The binder covered a patch of a DUF4440 domain-containing protein from Phyllobacteriaceae where helices, strands and loops presented a mix of aromatic, aliphatic, polar and charged side chains. It was a 117-residue nanobody, and each design was built from and compared with the best one so far, called the reference. The structures and binding effects described here, however plausible, were computed rather than measured.

Target sequence: MRKETMSGFSEFMKIREAAAEAFTRGKTGEVVALSTSQEPASFFGPDGNILRGAAGVRSAYDEGGSQFGAGGDSRFEIVHAAEGGDIAYWAGVQEAVVEIGGRRVAMSLRVTELFRRENGEWKLVHRHADALRTDE

Starting nanobody: EVQLVESGGGLVQPGGSLRLSCVGSGRVISINPVGWYRQAPGQEPEFLARIIVFGGTEYADSVKGRFTISRDLAKSTVYLQMDYLKPEDTAVYYCNALNGKRGEEAWGQGTQVTVSS

Backbone model:
Amino acid sequence: MRKETMSGFSEFMKIREAAAEAFTRGKTGEVVALSTSQEPASFFGPDGNILRGAAGVRSAYDEGGSQFGAGGDSRFEIVHAAEGGDIAYWAGVQEAVVEIGGRRVAMSLRVTELFRRENGEWKLVHRHADALRTDE
Amino acid sequence: EVQLVESGGGLVQPGGSLRLSCVGSGRVISINPVGWYRQAPGQEPEFLARIIVFGGTEYADSVKGRFTISRDLAKSTVYLQMDYLKPEDTAVYYCNALNGKRGEEAWGQGTQVTVSS
């Protein structure tokens, strides 16, 4: 069966998740590489702010993530994902920890990310994340 | 160069509220981790809260539930909302930003908060 391309976005999501793990450990190159350099692009963060523009989002990943120490971690729980043509998405939960100034910052996030196929590669064009409410 | 300026301190009665502001130059507020610390006379500096790129936050146990850090990227400002203030919250409050690429910290000059009857 030559339907390995039907799992192409699923394979890409492993790369996306590895990039998030590296990012939480201060290694930003992978997430920067998968972030689009083409407009439009955006980020809606859990603090209620919006970043607009491919360059601004890439700079936030690169410059911001380089502040993290090596002990971080990240995991995705994909609730659902799909691809159609040159657009794909996932929605789910991300559990992440970063190290800053000898302290750990833990985040549980509801996340939706949109991707656009550009020159045969999936590129992140939009991320929306907010805090996961944890009722005990 | 990175510059941080605090404001919003003052005299408030116990049980009152204040909001501190930390205004940063350039992209400091959007990129770098920004934190709040305080120091009372004769005491060691105390970490209070931090916000990181993309909005993650951390609080010291001593202020969790009473203090809230937030950020307005359009105004290049990080806020510390302080509620239910007590006399032991009296201190000079500082914001700082880490530039981990260069291993540097920038600090504001501080703003005095006094909680007294």

Residues were numbered sequentially along each chain, without an antibody scheme. All replacements were in the nanobody, and residues belong to it unless marked as the target's.

With valine 53 to isoleucine and glycine 56 to threonine in CDR2, predicted binding weakened. Ile53 reached target Phe23 and Thr56 settled against target Met107, but Ile52 lost target Phe68, and Leu73 lost a backbone hydrogen bond to target Asn49. The added bulk may have displaced useful contacts.

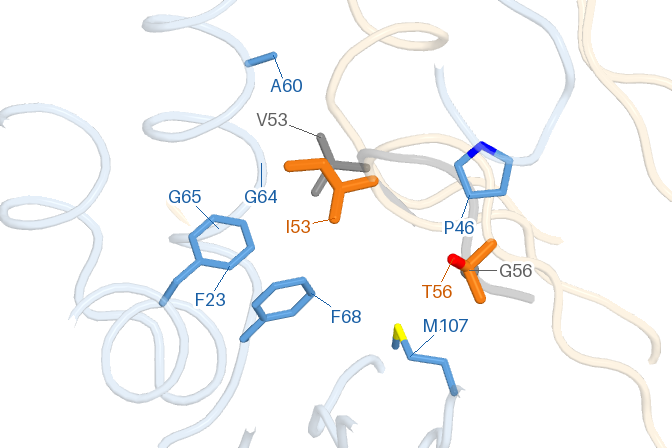
Valine 53 to isoleucine and glycine 56 to threonine near target Phe23, Phe68 and Met107, with old side chains gray, new ones orange and target residues blue. The close-ups each come from a single predicted structure, whose polar contacts are dashed; the text goes by what most predictions agree on, which may be fewer bonds.

For glutamate 58 to tyrosine in CDR2, computed binding was lower. The tyrosine touched target Ile100 and hydrogen-bonded to its backbone, but gave up the salt bridge to target Arg103, which was probably worth more.

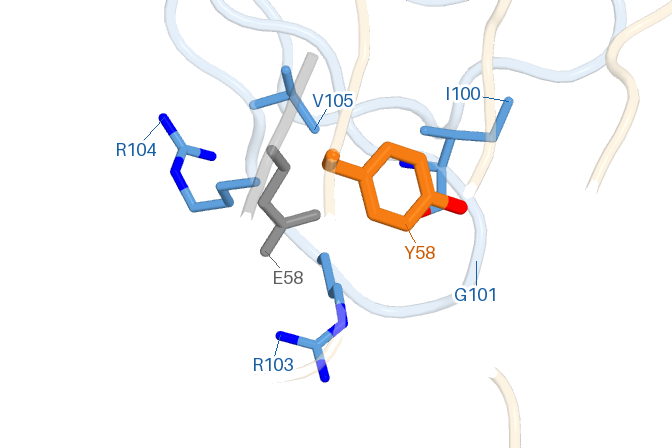
Glutamate 58 to tyrosine near target Ile100, Arg103 and Val105.

Glutamate 58 to aspartate was predicted to bind better than the reference and took its place. The shorter acid kept the salt bridge to target Arg103 and the contact with target Val105. Tyr59 added a backbone hydrogen bond to that arginine and Phe54 reached target Leu51, suggesting a closer fit.

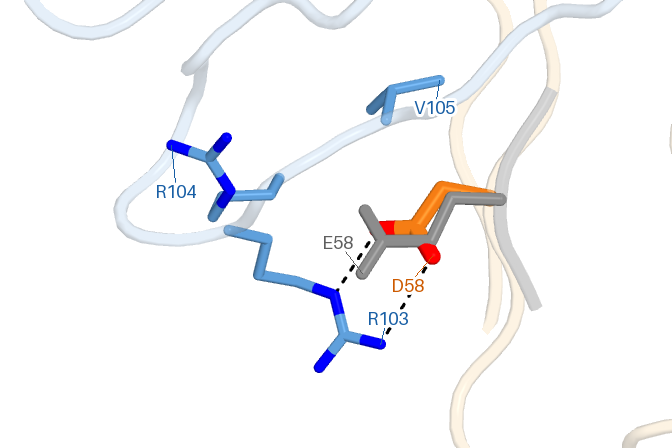
Glutamate 58 to aspartate beside target Arg103 and Val105.

After isoleucine 52 to histidine and glycine 56 to asparagine in CDR2, with lysine 101 to serine in CDR3, modelled binding was greatly reduced. The more polar His52 kept target Phe68 but lost target Ile100 and Met107, the latter now met by Asn56. Ser101 hydrogen-bonded to target Glu63, whose salt bridge with Arg27 disappeared. No single replacement could be blamed.

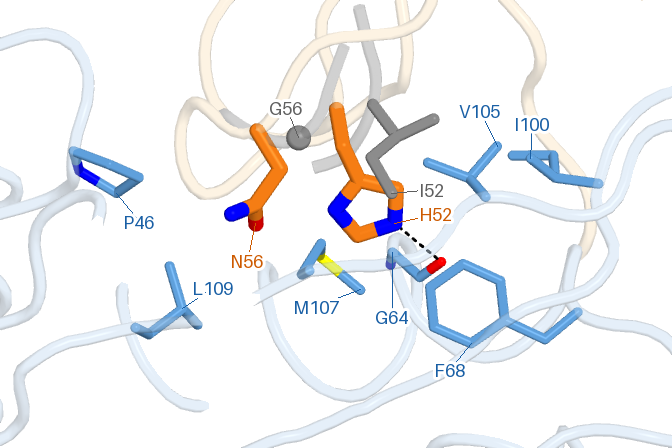
Isoleucine 52 to histidine and glycine 56 to asparagine near target Phe68, Ile100 and Met107.

Introduced into the reference alone, isoleucine 52 to valine produced a predicted loss in binding. Valine still met target Phe68 and Ile100 but fell short of target Met107, so this nonpolar cluster seemed to favor the longer side chain.

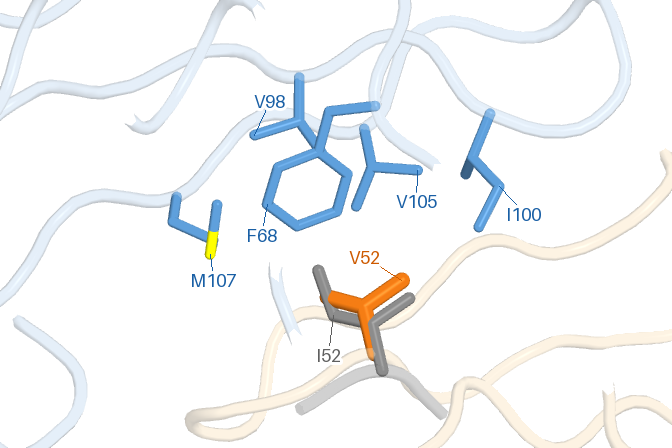
Isoleucine 52 to valine among target Phe68, Ile100 and Met107.

Once isoleucine 31 to histidine in CDR1 was combined with phenylalanine 54 to tyrosine and aspartate 58 to glutamate in CDR2, the predicted interaction was severely undermined. Ile31 had rested on target Ala60 and Glu63, and Phe54 among target Phe23, Phe43 and Tyr61. The new complex could not be modelled reliably, so contacts offered no explanation.

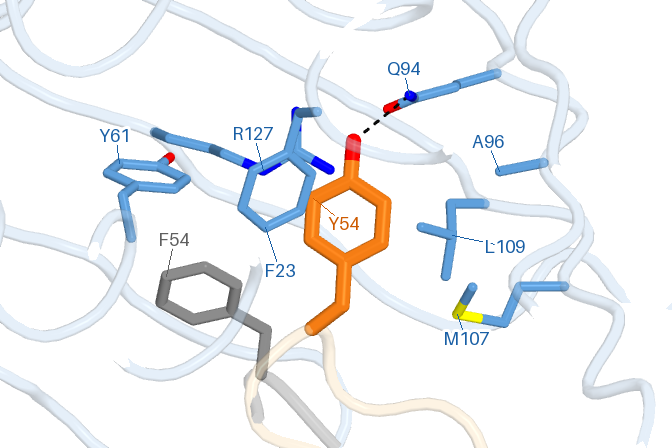
Phenylalanine 54 to tyrosine with target Phe23, Tyr61 and Met107.

With proline 33 to leucine in CDR1 and glycine 55 to glutamine in CDR2, expected binding weakened sharply. Leu33 kept proline's partners, target Gln67 and Ile100. Gln55 reached target Met107, while Ile52 lost that contact and Val53 left target Ala60 and Gly64. A polar amide may have suited this nonpolar spot poorly, though its effect was not isolated.

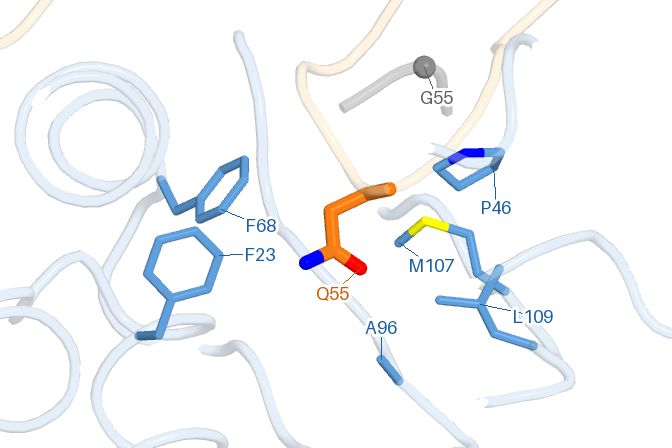
Glycine 55 to glutamine near target Pro46, Phe68 and Met107, with the old binder laid onto the new pose.

For isoleucine 51 to proline and phenylalanine 54 to leucine in CDR2, with glycine 100 to lysine in CDR3, predicted binding was lower. Position 51 still only grazed target Asp47, Leu54 retained the aromatic partners, and Lys100 added a hydrogen bond to the backbone of target Phe68. Losses elsewhere may have outweighed this: the Arg27 salt bridge and the backbone hydrogen bonds of Tyr59 and Arg71.

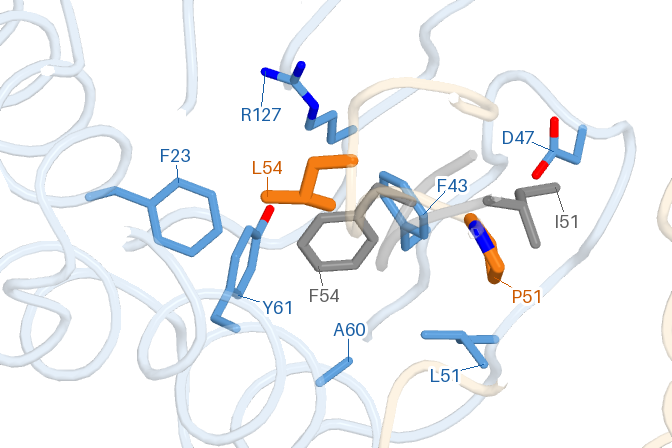
Phenylalanine 54 to leucine and isoleucine 51 to proline near target Phe23, Phe43, Asp47 and Tyr61.

Arginine 50 to tryptophan in CDR2 was computed to be about equivalent to the reference and was not kept. The large ring extended the contact from target Ile100 to target Gly101 and Arg103. Ile52, however, lost target Phe68 and Ile100 while gaining target Val105, so the changes may have cancelled.

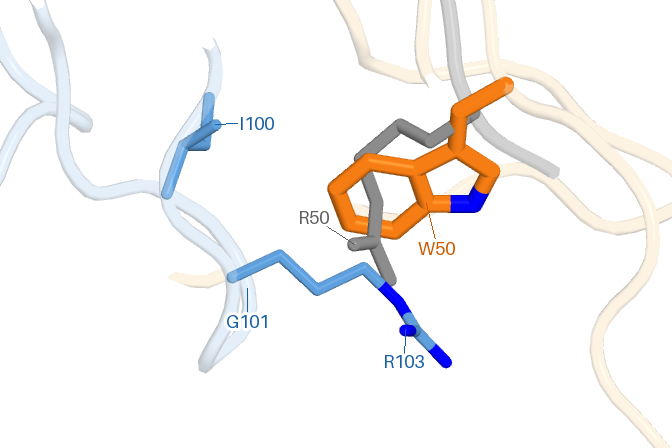
Arginine 50 to tryptophan beside target Ile100, Gly101 and Arg103.

After asparagine 32 to tyrosine in CDR1, phenylalanine 54 to tyrosine and aspartate 58 to serine, expected binding was much reduced. Tyr32 touched target Gln67 without asparagine's hydrogen bond, Tyr54 lost target Phe43, Leu51 and Ala60, and Ser58 had no charge to pair with target Arg103. Any of these could have contributed.

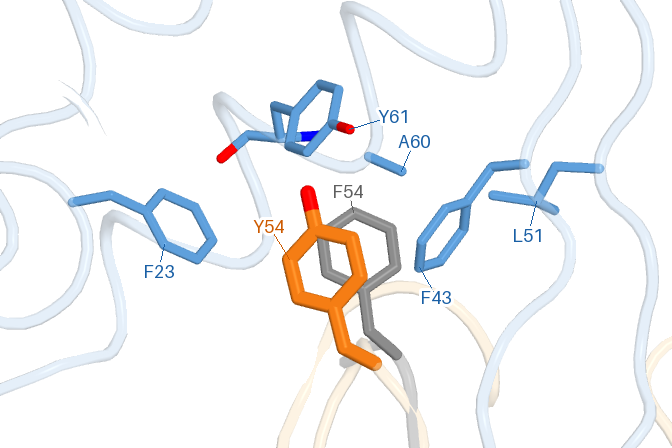
Phenylalanine 54 to tyrosine with target Phe23, Phe43, Leu51, Ala60 and Tyr61.

Introduced together, isoleucine 31 to threonine, phenylalanine 54 to leucine and, in CDR3, glutamate 104 to aspartate produced a predicted gain in binding, and all three entered the reference. Thr31 gave up target Ala60 but made a backbone hydrogen bond to target Gln67. Leu54 kept all of phenylalanine's partners except target Leu51, while neither acid at 104 touched the target consistently. The source of the gain remained unresolved.

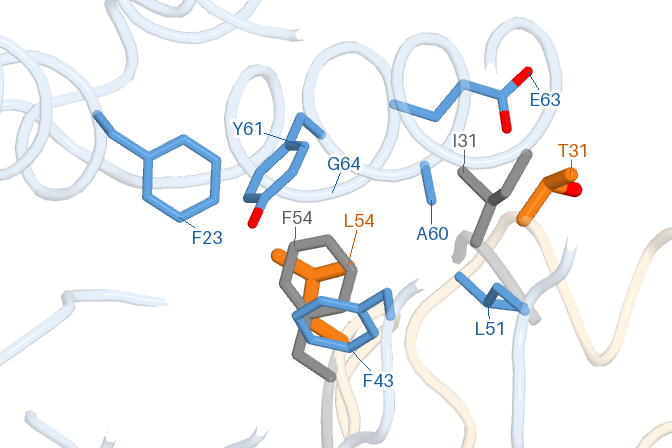
Phenylalanine 54 to leucine and isoleucine 31 to threonine near target Phe23, Phe43, Tyr61 and Glu63.

Once proline 33 to serine and glycine 55 to isoleucine were made, the modelled interaction was strengthened, and this design became the reference. Ser33 largely let go of target Gln67 and Ile100. Where glycine had only brushed target Pro46 and Asp47, Ile55 lay against target Phe68, Val98 and Met107, and Thr31 gained a hydrogen bond to target Glu63. Covering that nonpolar surface plausibly helped, although neither replacement was tried alone.

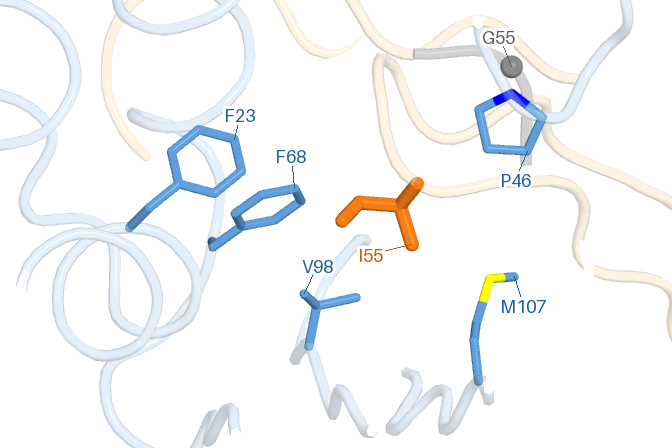
Glycine 55 to isoleucine near target Phe68, Val98 and Met107, with the old binder laid onto the new pose.

With leucine 54 to phenylalanine and, in CDR3, asparagine 99 to leucine, predicted binding held steady, and the reference stayed. Phe54 met the same target residues as leucine had. Leu99 made a backbone hydrogen bond to target Gln67, perhaps offset by Ile55 losing target Phe68.

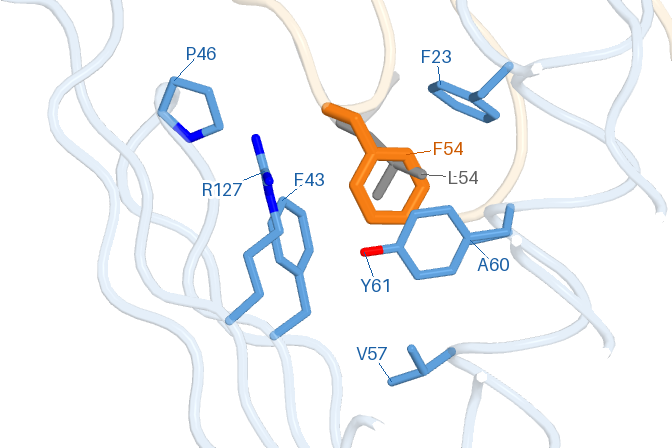
Leucine 54 to phenylalanine among target Phe23, Phe43, Ala60 and Tyr61.

For arginine 50 to tyrosine and, in CDR3, arginine 102 to proline, computed binding was far lower. Tyr50 did not maintain the contact with target Ile100. Arg102 had lain along target Gln67 and Gly69 and shared a backbone hydrogen bond with target Ser66, whereas proline, which lacks a backbone NH and restricts loop shape, only skimmed that glutamine. Either loss could have mattered.

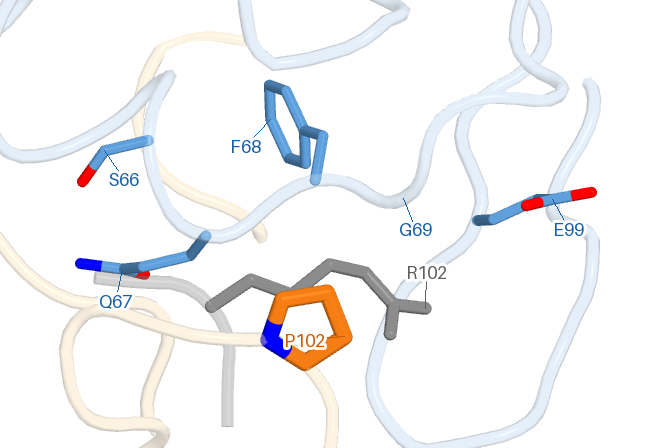
Arginine 102 to proline beside target Ser66, Gln67 and Gly69.

Aspartate 58 to serine, on its own, was predicted to bind far worse than the reference. Serine still touched target Val105, but the salt bridge to target Arg103 vanished, and Thr31 lost contacts with target Ser59, Ala60 and Gly64. Like the tyrosine result at this position, this pointed to a need for negative charge.

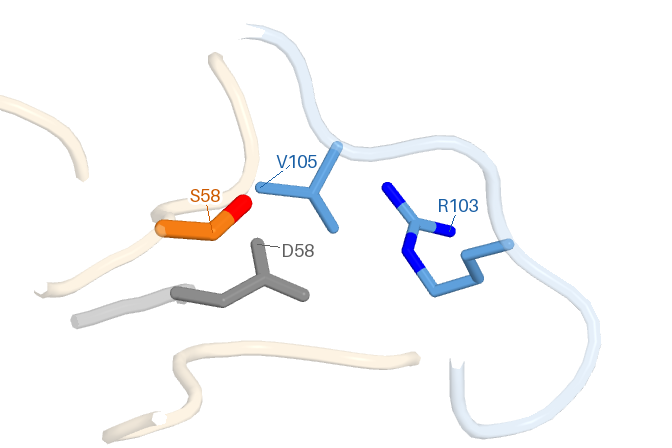
Aspartate 58 to serine beside target Arg103 and Val105.

After serine 30 to aspartate in CDR1, expected binding was essentially unchanged, and the replacement was not kept. Aspartate rested on target Leu51, which serine had hardly reached, but an acid probably had little to gain from a nonpolar partner.

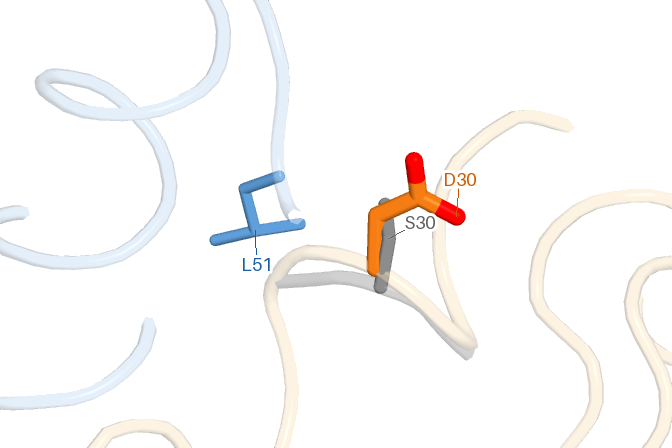
Serine 30 to aspartate beside target Leu51.

The best design carried Thr31, Ser33, Leu54, Ile55, Asp58 and Asp104. It was predicted to bind far better than the starting nanobody, with a confidently modelled interface.

Final nanobody: EVQLVESGGGLVQPGGSLRLSCVGSGRVISTNSVGWYRQAPGQEPEFLARIIVLIGTDYADSVKGRFTISRDLAKSTVYLQMDYLKPEDTAVYYCNALNGKRGDEAWGQGTQVTVSS

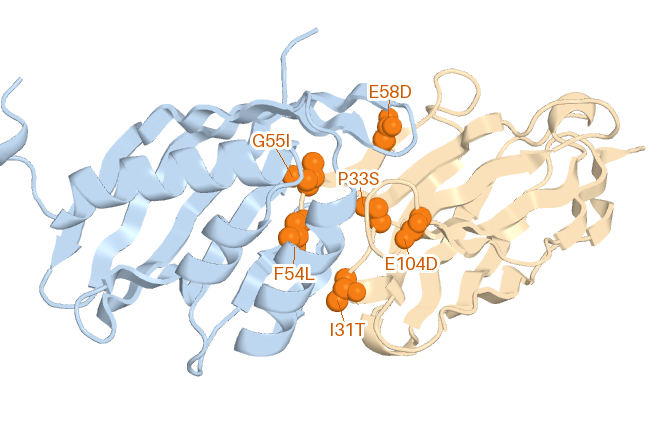
The whole final complex, with the target pale blue, the binder pale orange and side chains that differ from the start as orange spheres.

The predictions favored a nonpolar CDR2 flanked by polar anchors. Leucine or phenylalanine at 54 fitted among target Phe23, Phe43 and Tyr61, while isoleucines at 52 and 55 together covered target Phe68, Val98, Ile100 and Met107. The clearest preference was for an acid at 58 facing target Arg103, with aspartate ahead of glutamate. Around this core, the best design held salt bridges from Arg27 to target Glu63 and from framework Arg71 to target Asp47, a small hydrogen-bonding residue at 31, and CDR3 backbone hydrogen bonds to target Ser66 and Gln67.

The predictions disfavored neutralizing position 58 or shortening Ile52. His52, Tyr54, Gln55 and Tyr50 with Pro102 also looked worth avoiding, though they appeared only in combined replacements. Added bulk tended to bring no predicted benefit when it cost existing salt bridges or neighboring contacts without covering enough new nonpolar surface.